User: The target is a MazG-like family protein from a Bacillota bacterium. Its sequence is: MSSNNSDLNIVKNVRIIEWLKAELLTGIGALFKAMIKNNEEAILDGLAGLIMGCYFLGKRLGFSYLKVDARIEKLLDSSEMQKHEIEEWYGDVTNLQQYVKERKQYWD

The starting design is an 86-residue minibinder: SEEERRLREAERELDALERELRRYQRDILAPEELDVEAAAASLEKIKEGIERLADAAGGDEDFGRALVEVYQTVIESSDEFIEASR

This is the structural model for those sequences.
Amino acid sequence: MSSNNSDLNIVKNVRIIEWLKAELLTGIGALFKAMIKNNEEAILDGLAGLIMGCYFLGKRLGFSYLKVDARIEKLLDSSEMQKHEIEEWYGDVTNLQQYVKERKQYWD
Amino acid sequence: SEEERRLREAERELDALERELRRYQRDILAPEELDVEAAAASLEKIKEGIERLADAAGGDEDFGRALVEVYQTVIESSDEFIEASR
């Protein structure tokens, strides 16, 4: 009977994961609609919702928010991203690395 | 224009798909015990919606195809969840 509580937590966890998968798909669709209409506030809401949903999904899959952030830093350091046109034309990889460093200072 | 018409059609299909995704979310989370067959039925409606989105978005191969492939990939993993829950 006590294993039923452990089983219920596992069942609730996989149900939340399914919910989050659907939430991410909804967010992708909403972002594309917002871009089609060039609706700035809806675009920002979509981006924020996707980022938030990814953190929640990672957490439910067993990855801390910190671990996801560390992986983002690692990907930004990859040779593929450092050579990417988004960095070469705009410096966006460097800008995001800088932002992530500053954000860590505020939340440590 | 034809391009504008296809974009409006894709938007309508995205709206419809959002409603089916919200129904699936309710079926997955709202009941205290999961009704697997209700969730499976909602998932099938989502798959049908993805096909309609693919038809509506097919004029822009790069953009529409990428979006549809993401949806299909995520939903395929939900089949495994449903079968495991049976």

Where does it sit?

Advisor: Along a mostly helical stretch of the target, from about L8 to K37, where hydrophobic and charged residues mix. The binder presents helices 1 and 3 and the loop after helix 1. All structures and binding changes here are computed predictions, unconfirmed by measurement. Each variant is made from, and compared with, the best design so far, called the reference.

User: What does E69D do? This helix 3 glutamate has no stable contact with the target.

Advisor: Predicted binding is essentially unchanged, and the starting design remains the reference. The aspartate makes no lasting contact either, which probably explains why shortening the acid matters little.

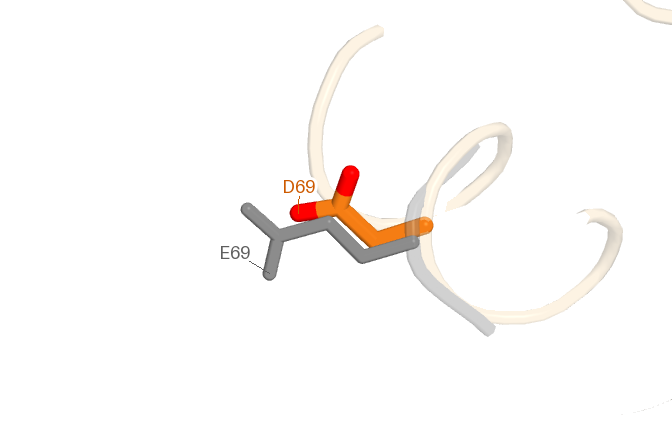
Binder mutation E69D, with the old side chain gray and the new one orange; target residues, blue in close-ups, are too distant to be drawn here. Here and below, any dashes link polar atoms that lie close in one sampled model; some don't hold up in repeat predictions, and the text doesn't count them.

User: And L21F? The helix 1 leucine lies against the target's A22, L25 and T26.

Advisor: That gives a predicted loss. Phenylalanine keeps target A22 and L25 but loses T26, suggesting that a flat ring fits this surface less well than a branched side chain.

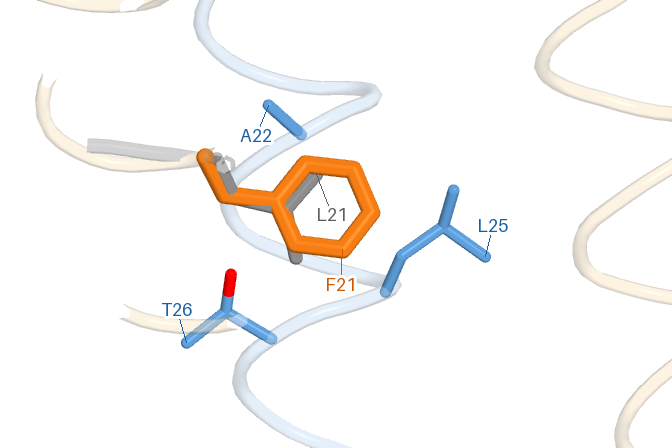
L21F beside target A22, L25 and T26.

User: What about L21F/E33D/F63L? Besides that same leucine, it changes loop residue E33, which has no regular partner, and F63 in helix 3, which touches target F32.

Advisor: Again a loss is predicted. Binder L63 still meets target F32, but the new phenylalanine misses target T26, and binder Y71 loses target I28. L21F is unfavorable alone, so it may suffice to explain this.

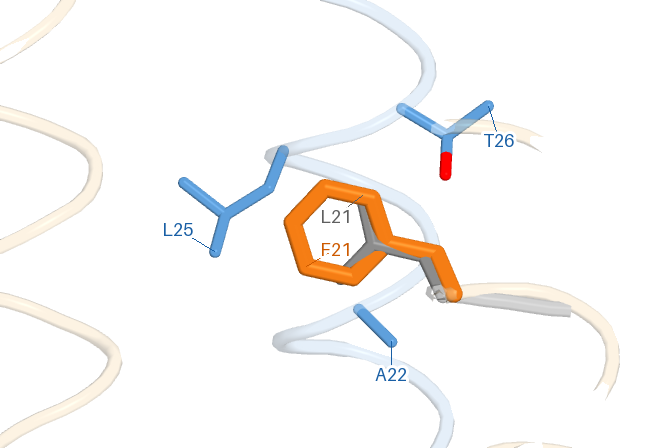
The L21F mutation of this variant, with target A22, L25 and T26.

User: How does E11Q/L14F/F81W fare? In helix 1, E11 and L14 touch target K33, and E11 forms a salt bridge with target K37. In helix 3, F81 covers target V14 and E18.

Advisor: It shows a predicted loss. The glutamine only grazes target I36, the new phenylalanine shifts to target G29, and tryptophan retains its predecessor's contacts. The missing salt bridge is a plausible cause, though no mutation is isolated.

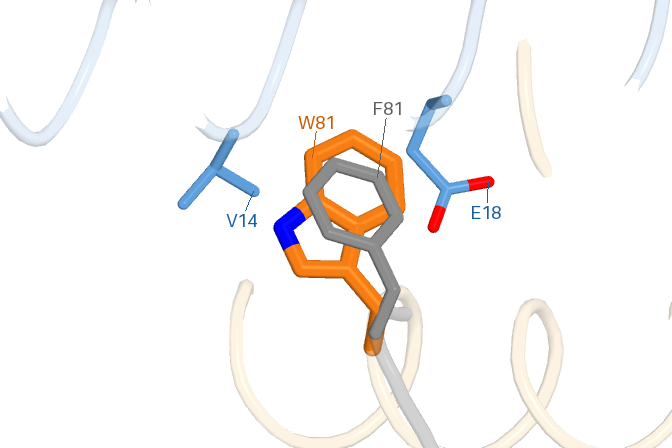
F81W with target V14 and E18.

User: And E11G/D15E/F63M? The two helix 1 acids pair with target K37 and K33, respectively, and the phenylalanine rests on target F32.

Advisor: The predicted loss is large. Neither glycine nor methionine holds a contact, the new glutamate hardly reaches target K33, and binder Y71 loses target I28 and its hydrogen bond to G29. Giving up two salt bridges probably contributes; keeping the charge at binder position 15 does not preserve the pairing here.

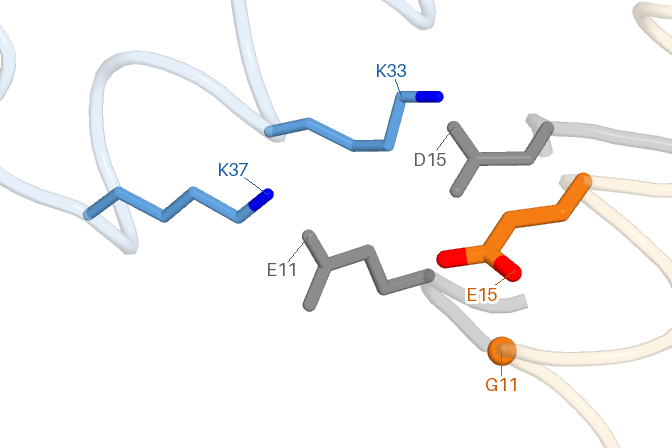
E11G and D15E near target K33 and K37.

User: What happens with V70L/Y71F/S78F, all in helix 3? V70 brushes target L25 and I28. Y71 packs against both and hydrogen-bonds to the backbone of target L25 and G29. S78 hydrogen-bonds to target E18 and K21.

Advisor: A large loss is predicted. Binder F71 keeps the packing and F78 lies against target E18, K21 and A22, but neither has a hydroxyl to form the hydrogen bonds. Binder L70 just skims target I28, while binder V74 loses target K21 and L25. Lost polar bonds and added bulk may both matter.

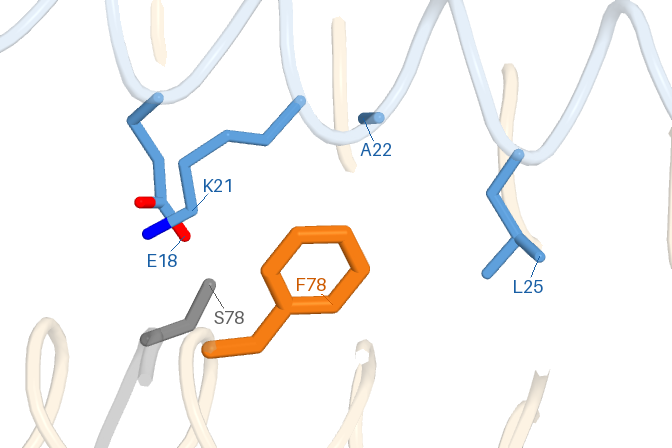
S78F among target E18, K21, A22 and L25.

User: And E33D/V70L/Y71A? Of these three binder residues, only the tyrosine has substantial contacts, with target L25, I28 and G29.

Advisor: This also brings a large predicted loss. Alanine scarcely reaches target L25, and the other two new residues have no stable partners. Removing both ring and hydroxyl seems the likeliest cause, although V70L could contribute.

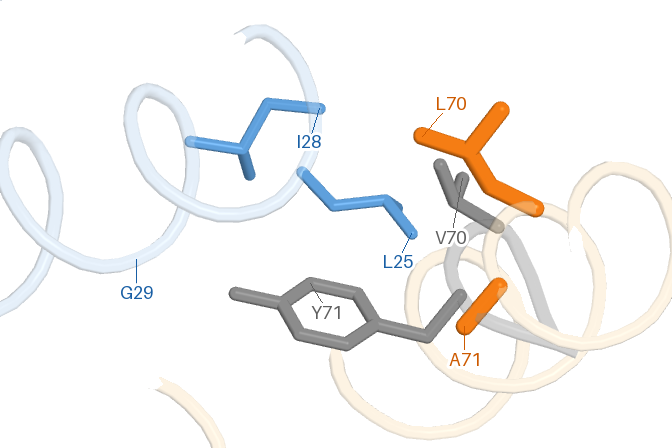
Y71A and V70L with target L25, I28 and G29.

User: What about Y24H/P31R/S78K? Y24 in helix 1 hydrogen-bonds to target E18, the backbone of loop residue P31 to target R15, and S78 to target E18 and K21.

Advisor: The result is a large predicted loss. The binder cannot be placed reliably, so its new contacts are unknown. Positive side chains near target R15 and K21 might be repelled.

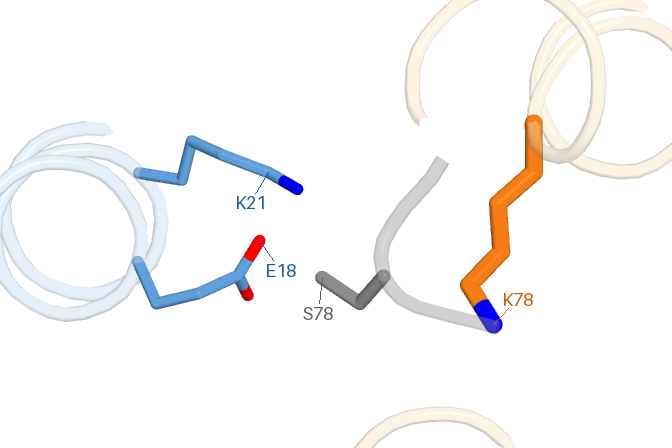
S78K near target E18 and K21, with the variant laid onto the reference's pose.

User: What does D15L do alone? The aspartate forms a salt bridge with target K33.

Advisor: It produces a large predicted loss, leaving no dependable model of the complex. Leucine is similar in size but cannot pair with lysine, which suggests the charge is important here.

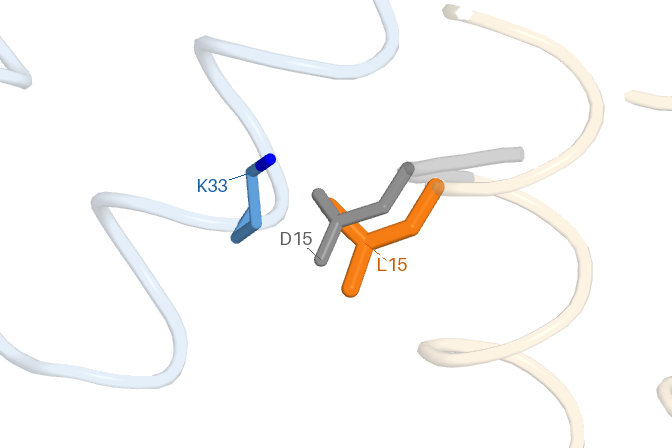
D15L beside target K33.

User: And A10V? This helix 1 alanine makes no consistent contact with the target.

Advisor: That is a predicted gain, and A10V is carried forward in the new reference. Valine reaches target F32, and its two extra methyl groups probably cover hydrophobic surface that alanine leaves open.

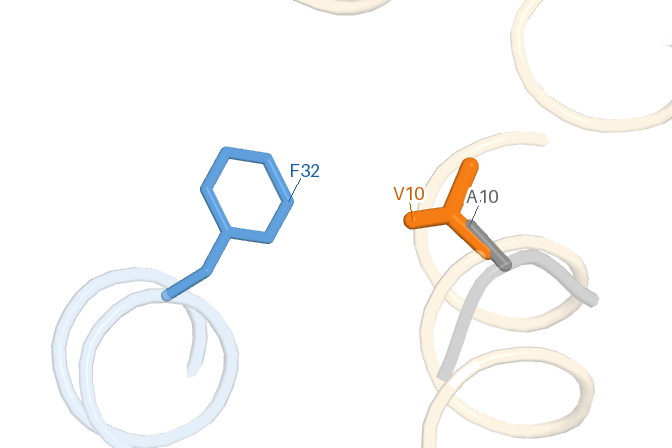
A10V beside target F32.

User: How about P31D/S78I/F81R? The proline's backbone bonds to target R15, the serine bonds to target E18 and K21, and the phenylalanine touches target V14 and E18.

Advisor: Against the new reference, it is a predicted loss. Aspartate and arginine preserve their positions' contacts. Isoleucine presses on target K21 and A22 without hydrogen bonding, and binder Y24 also loses its bond to target E18. Depriving that glutamate of two hydrogen bonds may be the cost.

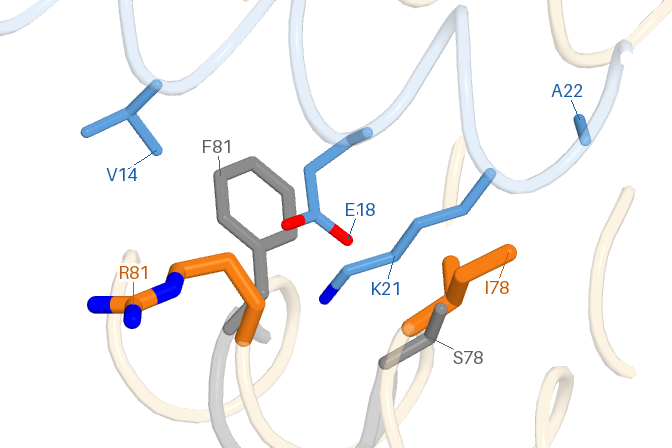
S78I and F81R with target V14, E18, K21 and A22.

User: And E11V? The glutamate lies along target K33 and pairs with K37.

Advisor: The prediction is a loss. Valine touches target K33 and I36, and binder A30 adds a backbone bond to target R15, but these apparently cannot make up for the salt bridge.

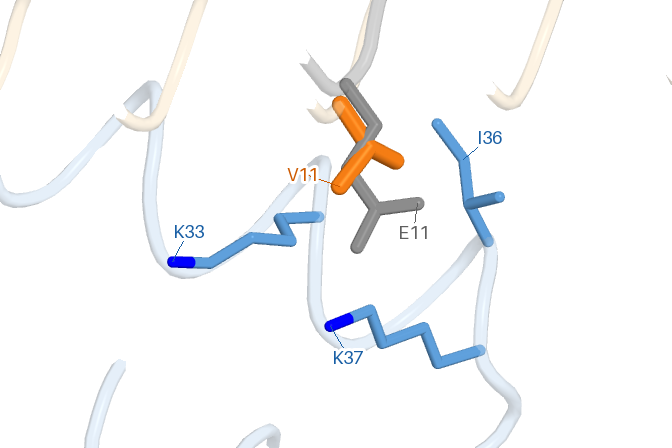
E11V near target K33, I36 and K37.

User: What about P31G/F63V/V74I? The proline's backbone bonds to target R15, the phenylalanine meets target F32, and the helix 3 valine sits against target K21 and L25.

Advisor: Predicted binding stays about level, so the reference is kept. Glycine and isoleucine maintain the old contacts, while the new valine loses target F32. Binder L14 gains target G29, and binder A30 bonds to target R15. Either these mutations matter little or their effects cancel.

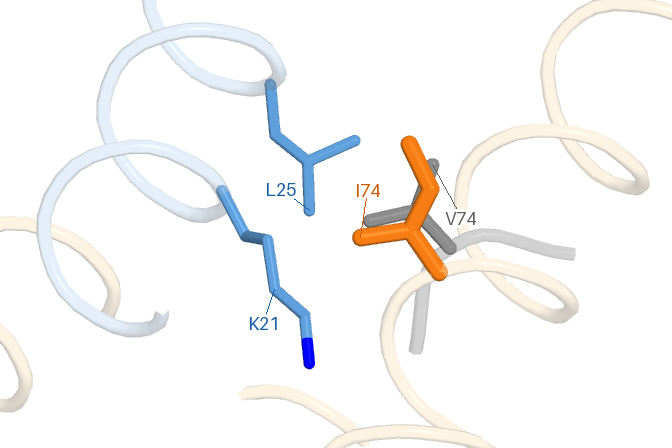
V74I with target K21 and L25.

User: And E11K/L34R/S78E? Binder E11 pairs with target K37, loop residue L34 lightly touches target R15, and the serine bonds to target E18 and K21.

Advisor: A large predicted loss follows, with no trustworthy placement of the binder. Each mutation would put a charge near a like charge on the target, so repulsion is a reasonable guess.

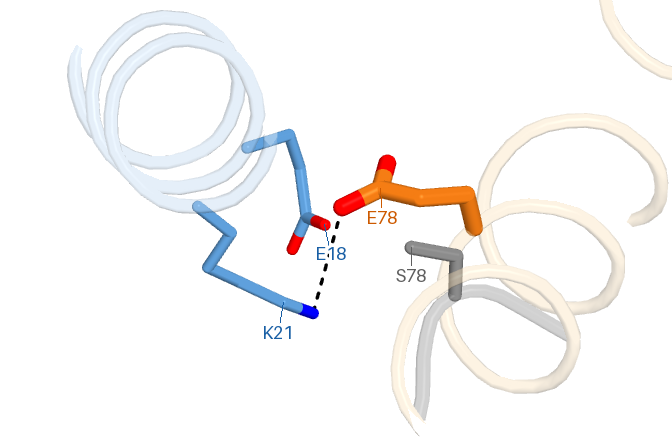
S78E near target E18 and K21.

User: How does L7Y/D15N/L34A compare? L7 in helix 1 contacts target I36, the aspartate pairs with target K33, and the loop leucine grazes target R15.

Advisor: It comes out as a predicted loss. Tyrosine and alanine keep similar contacts, and a backbone bond to target R15 moves from binder P31 to A30. Asparagine hydrogen-bonds to target K33, probably an incomplete substitute for the salt bridge, which would fit the D15L result.

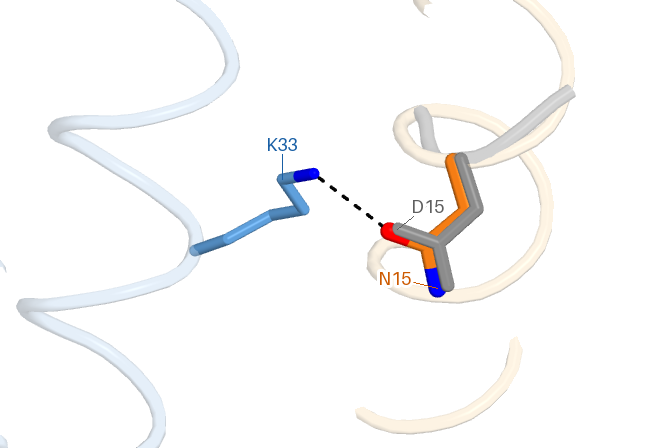
D15N beside target K33.

User: And A39S/S42A/V70L? The first two are in helix 2, without lasting target contacts, and the valine skims target L25 and I28.

Advisor: Here a loss is predicted. The helix 2 positions stay unengaged, while leucine settles against target I28. Farther off, the binder's own I28 gives up target R15 and E18, as binder L29 gains contacts with both. The contacts do not clearly explain the outcome.

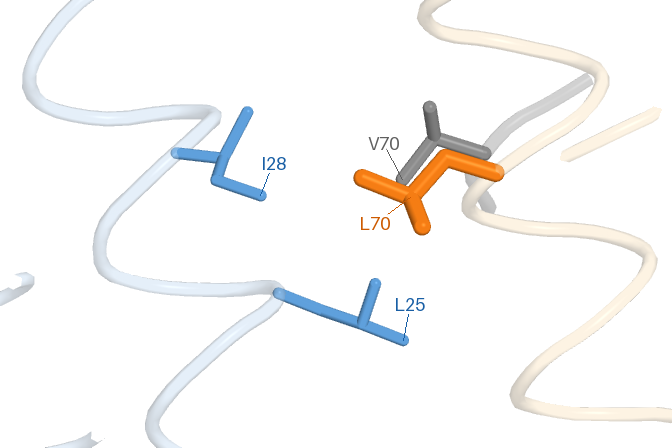
V70L with target L25 and I28.

User: What about I28M/P31G/F81L? Binder I28, near the end of helix 1, touches target R15 and E18. Its backbone and the proline's both bond to target R15, and the phenylalanine covers target V14 and E18.

Advisor: This yields a predicted gain, and all three mutations join A10V in the reference. Methionine and glycine keep the old contacts, and leucine additionally reaches target I10. Binder Y24 now also packs against target E18 and binder A30 bonds to target R15, though contacts with target T26 and I16 are lost from binder L21 and L29. More adaptable side chains and a freer loop may improve the fit, but no single mutation can be credited.

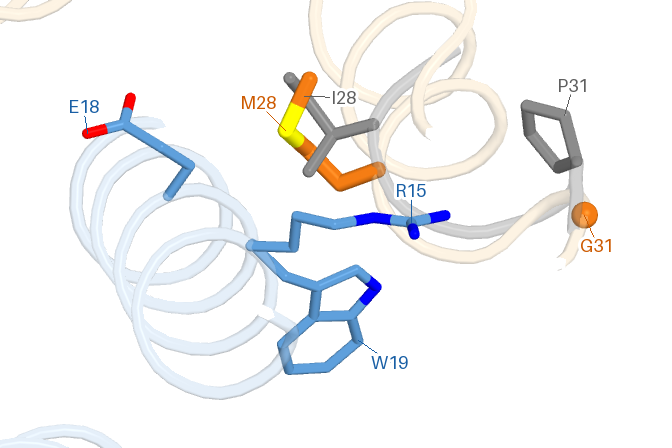
I28M and P31G near target R15, E18 and W19.

User: And Y24L/I50V/V70L? The tyrosine both packs against and hydrogen-bonds to target E18, I50 in helix 2 has no stable target partner, and V70 brushes target L25 and I28.

Advisor: The predicted loss is large, and the binder's position becomes too uncertain to assign contacts. Leucine cannot supply the tyrosine's hydrogen bond, which may matter, but V70L also recurs in unfavorable variants.

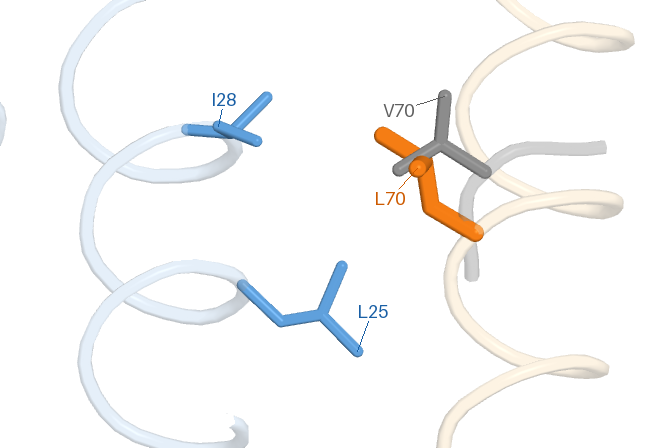
The V70L mutation of this variant, near target L25 and I28.

User: What does L14T/G31Q/S85F do? In the reference, L14 touches target F32 and K33, the glycine's backbone bonds to target R15, and S85 in helix 3 meets target I10.

Advisor: It gives a predicted loss. Threonine holds no contact, while glutamine and phenylalanine only graze target R15 and V11, respectively. Binder L7 and V10 also lose target I36 and F32. The smaller, polar threonine may loosen that hydrophobic patch, though the other mutations could share responsibility.

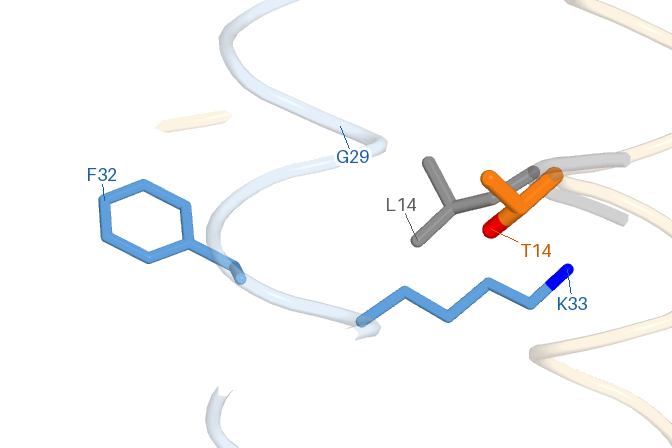
L14T with target G29, F32 and K33.

User: Which design is best overall?

Advisor: The one carrying A10V/I28M/P31G/F81L, with a large predicted gain over the start and a confidently modelled interface. Its sequence is: SEEERRLREVERELDALERELRRYQRDMLAGEELDVEAAAASLEKIKEGIERLADAAGGDEDFGRALVEVYQTVIESSDELIEASR

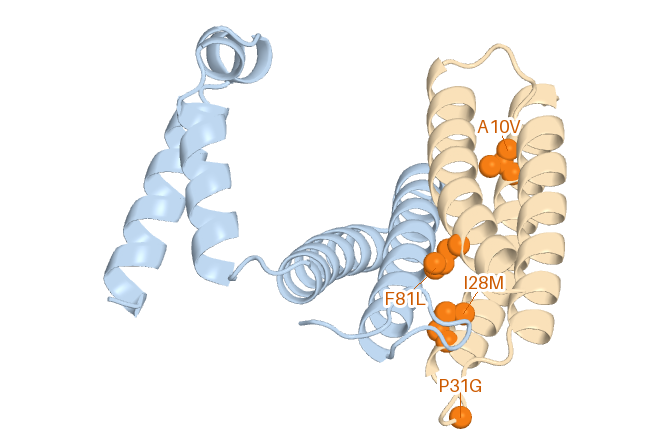
The whole final complex, with the target pale blue, the binder pale orange and the side chains that differ from the start as orange spheres.

User: What does this target want from a binder?

Advisor: The predictions favor hydrophobic packing flanked by specific polar partners. Single mutations give the clearest evidence: glutamate at binder position 11 for target K37, aspartate at 15 for target K33, valine over alanine at 10 for target F32, and leucine over phenylalanine at 21, opposite target A22 and L25. The binder's E18 supplies another modelled salt bridge to target K33.

Combined mutations suggest, less directly, keeping leucine at binder position 14, tyrosine at 71 to bond with the target's backbone, and the hydroxyls of binder Y24 and S78 around target E18 and K21. Methionine at 28, glycine at 31 and leucine at 81 are favored as a set, with the loop's backbone holding target R15 and the leucine covering target I10 and V14. Binder positions 63, 69 and 74 appear more tolerant.

The predictions disfavor removing the acids at binder positions 11 and 15, placing like charges opposite each other, and trading interface hydroxyls for purely hydrophobic groups. V70L also merits caution: it is never isolated, but every variant containing it shows a predicted loss.